# Designing a minibinder against L-2,4-diaminobutyric acid acetyltransferase

The target was L-2,4-diaminobutyric acid acetyltransferase from Betaproteobacteria, an enzyme of ectoine biosynthesis. The site considered here was mostly helical, with a few loop residues, and offered a mixture of charged, polar and hydrophobic side chains.

Target sequence: MNETETSYQQNVEALQYRCARPEDGIAVWKLVQASGTLEANTAYFYLIFCSDFAQTCLIAEYEGKPVGVIVGYHPPKETDTAFCWQIGVHPDWRGLGVASRLLMQWLQLPANRAVRYVTATVATDNEPSDRLFRSLARRLNVNCDVKPHFTESLLEPGHAPEPLYRIGPVDRSREQDAEESMQSARVRV

Starting binder, 63 residues: MKKIITPKALYNFLFPDQRERFLEFAEKYPGEVEKVIKETEGEEDPIDEAADRLIELMRKDQQ

All structures and outcomes were computed rather than measured, with each effect judged by comparing predicted interfaces. Every variant was made from the working design, the best one so far, and compared with it. The starting binder, which had no reliable placement on the target, was the first working design. Replacements always refer to the binder.

## 1. M1L and D52Q

With M1L at the N-terminus and D52Q in helix 4, the modelled interface deteriorated. The pair kept position 1 hydrophobic and removed a negative charge, but neither binder was placed reliably enough for contacts to explain the decline.

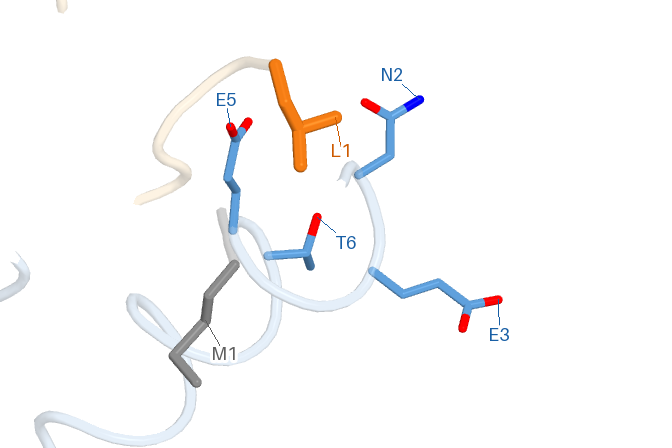
M1L near target Asn2, Glu3, Glu5 and Thr6, with the old binder laid onto the new pose, the old side chain gray, the new one orange and target residues blue. Each close-up shows one of several predicted models, with close polar atoms joined by dashes; the text follows the consensus of the predictions, so the two can differ.

## 2. K3I and A9Q

Combining K3I in the N-terminal loop with A9Q in helix 1 left the modelled interaction about the same. Removing a positive charge and adding an amide produced no settled binding mode, and the starting binder was retained.

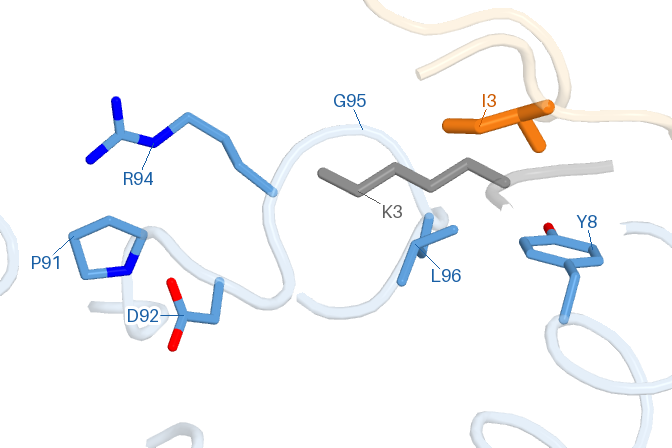
K3I with target Tyr8, Pro91, Asp92, Arg94, Gly95 and Leu96.

## 3. F15L and D48W

The modelled interaction became weaker with F15L in a loop and D48W in helix 4. One replacement removed an aromatic ring, while the other put a bulky indole in place of a carboxylate. The pose stayed uncertain, leaving the cause unresolved.

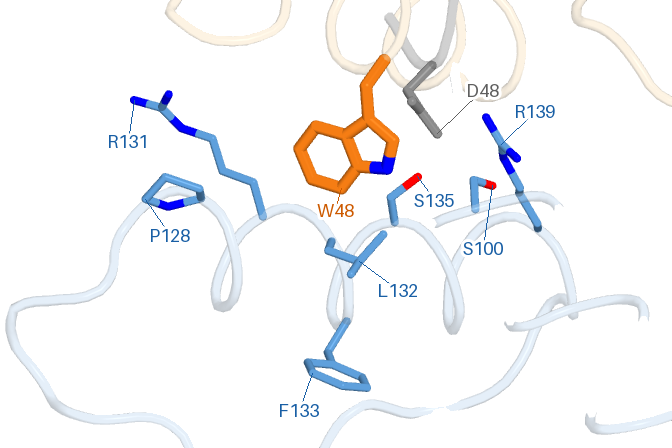
D48W with target residues including Ser100, Arg131, Ser135 and Arg139.

## 4. K8L and A9N

The neighbouring helix 1 replacements K8L and A9N made no appreciable difference to the modelled interface. Position 8 became hydrophobic and position 9 polar, yet the binder still lacked a dependable orientation. Neither was kept.

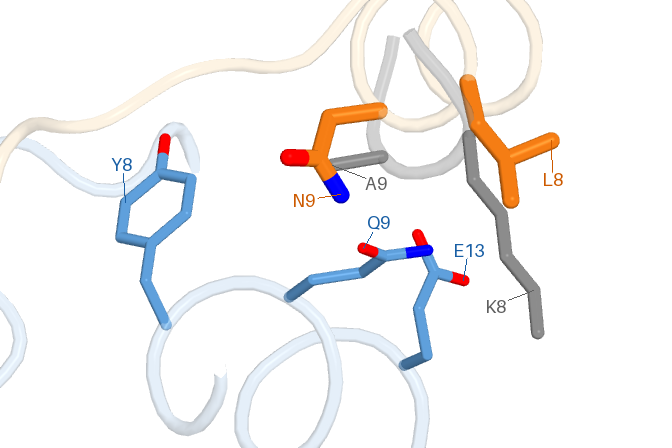
K8L and A9N with target Tyr8, Gln9 and Glu13.

## 5. P16A and I47T

When P16A in helix 2 was paired with I47T in helix 4, the modelled interface deteriorated. Losing a rigid proline or a hydrophobic isoleucine might have affected the binder's own fold, but there were no trustworthy contacts to interpret.

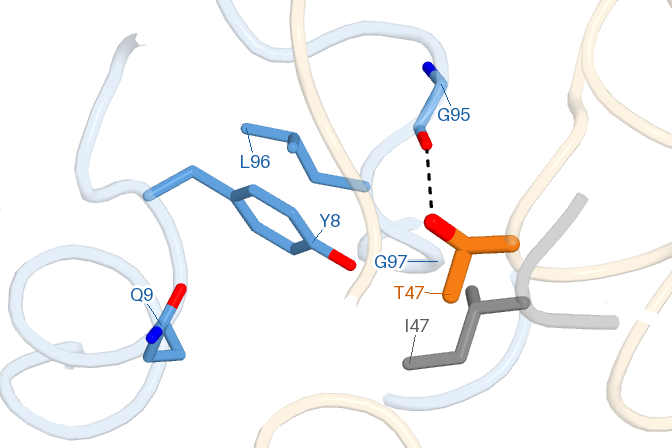
I47T with target Tyr8, Gln9, Gly95, Leu96 and Gly97.

## 6. M1Y and A9Q

M1Y at the N-terminus and A9Q in helix 1 weakened the modelled interaction. A9Q had appeared in the neutral variant 2, which cast some suspicion on the tyrosine. Neither replacement was tested alone, however, and the placement remained unclear.

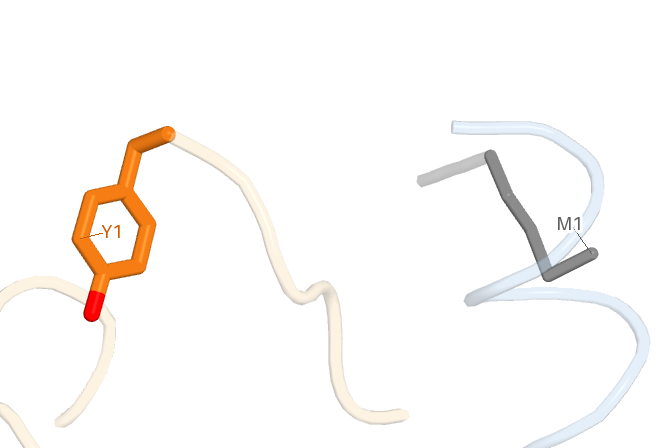
M1Y with the old binder laid onto the new pose and no target residue near enough to draw.

## 7. F13I and Q18K

After F13I in helix 1 and Q18K in helix 2, the modelled interface was essentially unchanged. Exchanging one hydrophobic residue for another and adding a positive charge did not define a pose. The starting binder remained the working design.

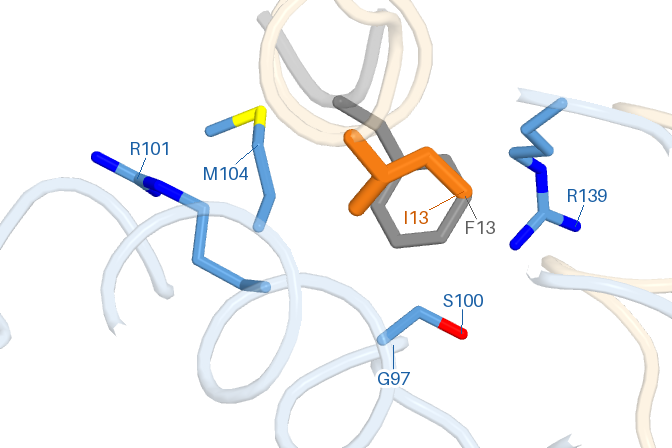
F13I with target Gly97, Ser100, Arg101, Met104 and Arg139.

## 8. F13Q and D52N

With F13Q in helix 1 and D52N in helix 4, the modelled interface improved greatly. The binder now adopted a well-defined pose. Its Gln13 hydrogen-bonded to the backbone of target Gly97 and to target Arg101, against which it also packed, while its own backbone bonded to target Arg139. Binder Asn52 lay against target Arg138 and hydrogen-bonded to target Ser135 and Arg139, including the latter's backbone.

Amides can both donate and accept hydrogen bonds, which probably suited this mixture of backbone and side-chain partners. The two contributions could not be separated, and both replacements entered the working design.

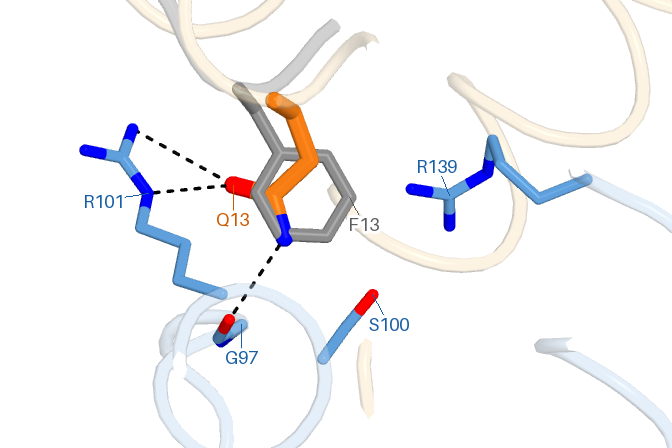
F13Q with target Gly97, Ser100, Arg101 and Arg139.

## 9. D48V and N52D

The helix 4 replacements D48V and N52D made the modelled interaction much weaker, and the defined pose was lost. Binder Asp48 had hydrogen-bonded to target Ser100 and Ser135 and held target Arg139 through a salt bridge and a backbone hydrogen bond. Valine's side chain could supply no polar contacts, while restoring aspartate at position 52 removed a hydrogen-bond donor. Either loss could have mattered, and binder Gln13 was not enough to preserve the pose.

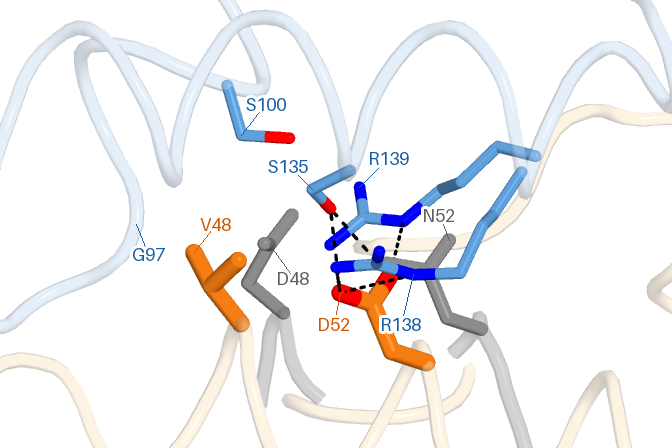
D48V and N52D with target Gly97, Ser100, Ser135, Arg138 and Arg139.

## 10. A9G and P16E

A9G in helix 1 and P16E in helix 2 caused the modelled interface to deteriorate sharply. The backbone of binder Ala9 had hydrogen-bonded to target Arg101, whereas glycine only grazed that residue and target Glu13. Binder Pro16 had rested against target Gln108, but glutamate found no lasting partner.

Binder Asp45 also lost its bond to the target Gly97 backbone, although binder Glu44 gained packing against target Arg131. Both replacements allowed more backbone freedom, which may have loosened the helices.

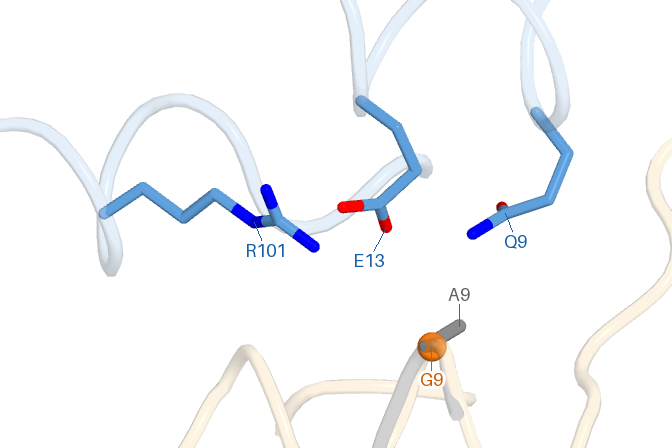
A9G with target Gln9, Glu13 and Arg101.

## 11. M1H and L14I

The modelled interaction grew weaker with the loop replacements M1H and L14I. Binder Met1 had packed against target Thr4 and Glu5, while histidine merely brushed Thr4. Position 14 kept a marginal contact with target Met104 and lost one with target Arg139.

Other contacts shifted. Among the gains, binder Ile4 reached target Glu5 and binder Arg59 bonded to the target Arg138 backbone. The losses, which perhaps counted for more, included the salt bridge from binder Glu49 to target Arg138 and the packing of binder Gln13 against target Arg101.

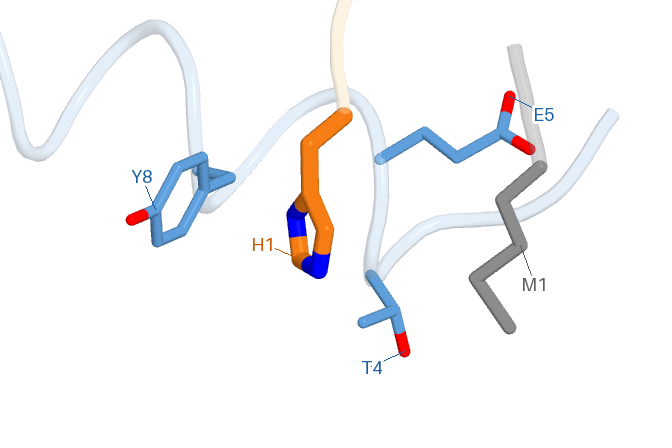
M1H near target Thr4, Glu5 and Tyr8, with the old binder laid onto the new pose.

## 12. Q13H and I55A

With Q13H in helix 1 and I55A in helix 4, the modelled interface deteriorated greatly, and the binder could no longer be placed reliably. Binder Ile55 had only skimmed target Arg138 and Arg139, whereas Gln13 had linked target Gly97, Arg101 and Arg139. Histidine was therefore the likelier cause, since its ring may not reproduce glutamine's reach and bonding geometry.

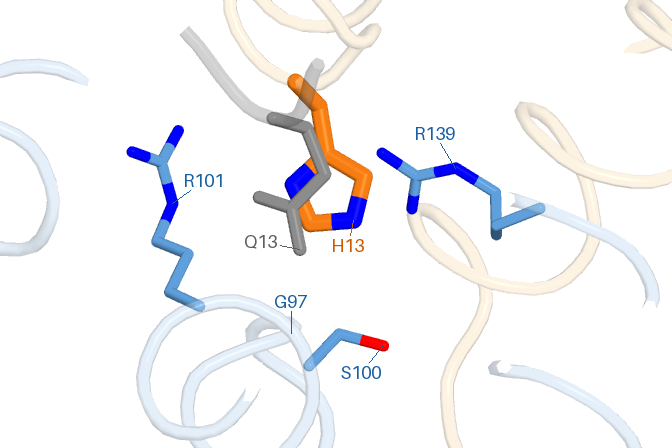
Q13H with target Gly97, Ser100, Arg101 and Arg139.

## 13. Y11I and Q13W

Placing Y11I and Q13W in helix 1 gave a far weaker modelled interaction and an uncertain pose. Tryptophan plausibly fitted poorly where the slender binder Gln13 had bonded to target Gly97 and Arg101. Binder Tyr11 had made no persistent target contact, although it might have supported the fold.

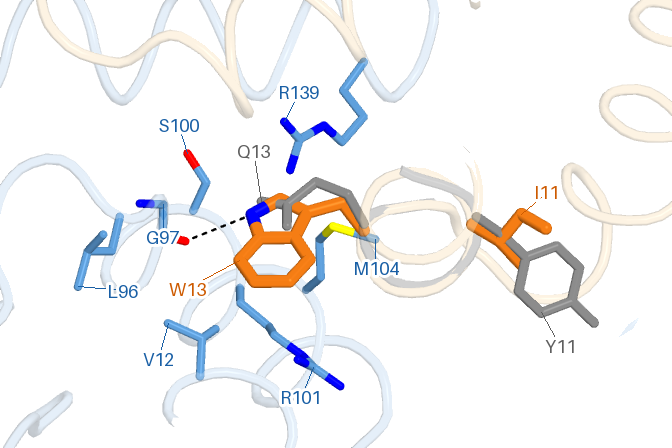
Y11I and Q13W with target residues including Val12, Gly97, Arg101 and Arg139.

## 14. A9M and E49P

The modelled interface deteriorated severely with A9M in helix 1 and E49P in helix 4. Binder Met9 packed against target Val12 but lacked alanine's backbone bond to target Arg101. Proline removed the salt bridge from binder Glu49 to target Arg138.

Despite new packing near target Gly95 and Gly97, binder Asp45 lost its hydrogen bond to Gly97, and binder Asp48 lost hydrogen bonds to target Ser135 and Arg139. This pattern was consistent with proline distorting helix 4, though methionine may have contributed.

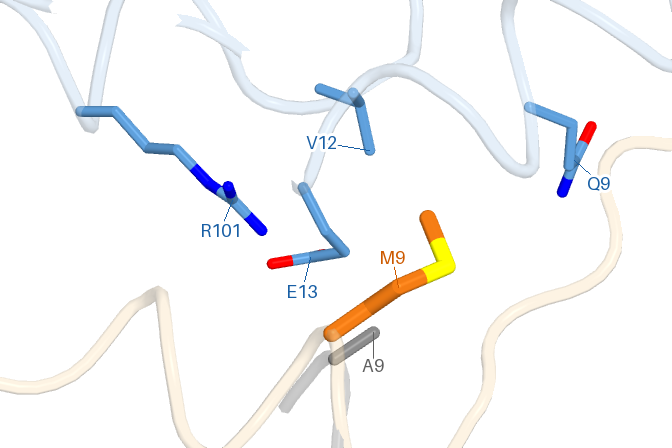
A9M with target Gln9, Val12, Glu13 and Arg101.

## 15. E44D and R59N

E44D in a loop and R59N in helix 4 weakened the modelled interaction. Binder Asp44 preserved glutamate's salt bridge with target Arg131. Binder Arg59 had hydrogen-bonded to and packed against target Asn141, which the shorter asparagine scarcely reached, suggesting that length mattered there. Variant 8 remained the working design.

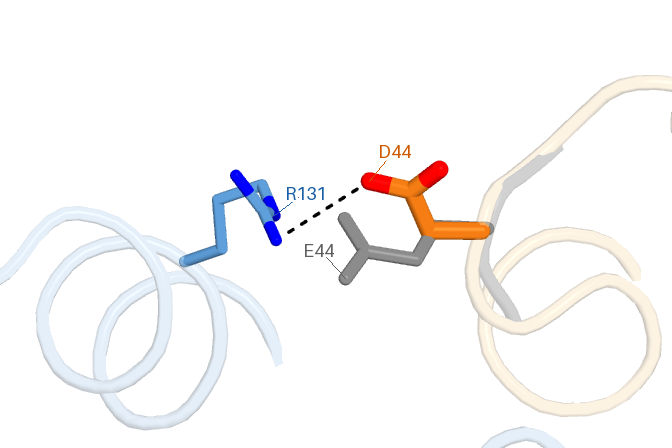
E44D with target Arg131.

## 16. E44K and I55N

With E44K in a loop and I55N in helix 4, the modelled interaction became stronger. Binder Asn55 hydrogen-bonded to the backbone of target Arg139, where isoleucine had made only glancing contact. Binder Lys44 gave up the salt bridge with target Arg131 and packed against it despite their like charges, while binder Asp45 took over as the salt-bridge partner.

Binder Asn52 gained a bond to the target Ser135 backbone and packing against target Arg139. In exchange, binder Asp45 lost contacts with target Gly95 and Gly97, and binder Asp48 lost its bond to target Ser135. The gains apparently outweighed these costs, but neither replacement could be credited alone. Both were kept.

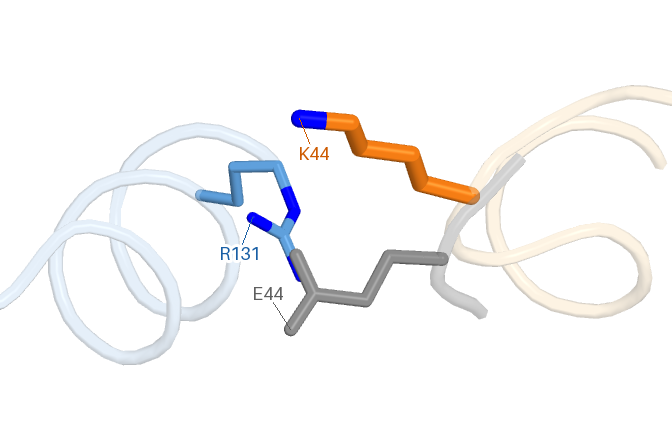
E44K with target Arg131.

## The final design

Variant 16 was the best overall, carrying F13Q, E44K, D52N and I55N. Its interface was predicted with confidence and was greatly improved over the start.

Final sequence: MKKIITPKALYNQLFPDQRERFLEFAEKYPGEVEKVIKETEGEKDPIDEAANRLNELMRKDQQ

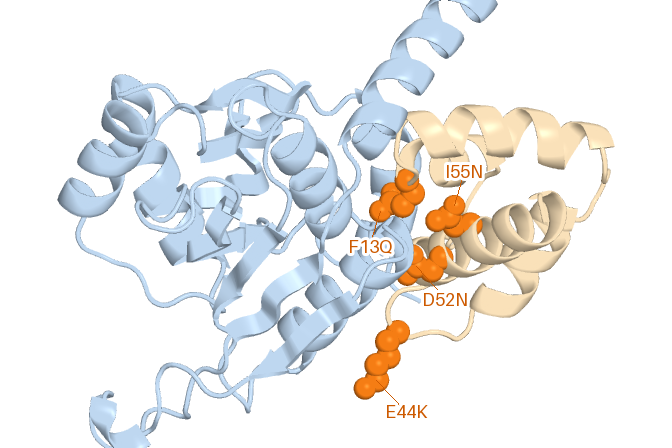
The final complex, with the target pale blue, the binder pale orange and the side chains that differ from the start as orange spheres.

## What this target wants from a binder

The predictions favored a polar network around target Arg139, built from amides on the binder: glutamine at 13, which also reached target Gly97 and Arg101, and asparagine at 52 and 55. Acidic binder residues complemented the target's arginines, with Asp48 meeting Arg139, Glu49 and Glu56 meeting Arg138, and Asp45 meeting Arg131. Binder position 44 did not have to be acidic.

Beside this network, the aromatic binder Phe15 covered target Met104, Leu107, Leu136 and Leu140. The predictions also favored retaining binder Ala9 near target Arg101, Pro16 against target Gln108 and the long Arg59 against target Asn141.

They argued against ring-bearing side chains at 13, removing the carboxylate at 48 together with the amide at 52, glycine or methionine at 9, proline at 49, and shortening residue 59. Because every variant carried two replacements, these preferences for individual positions remained inferences.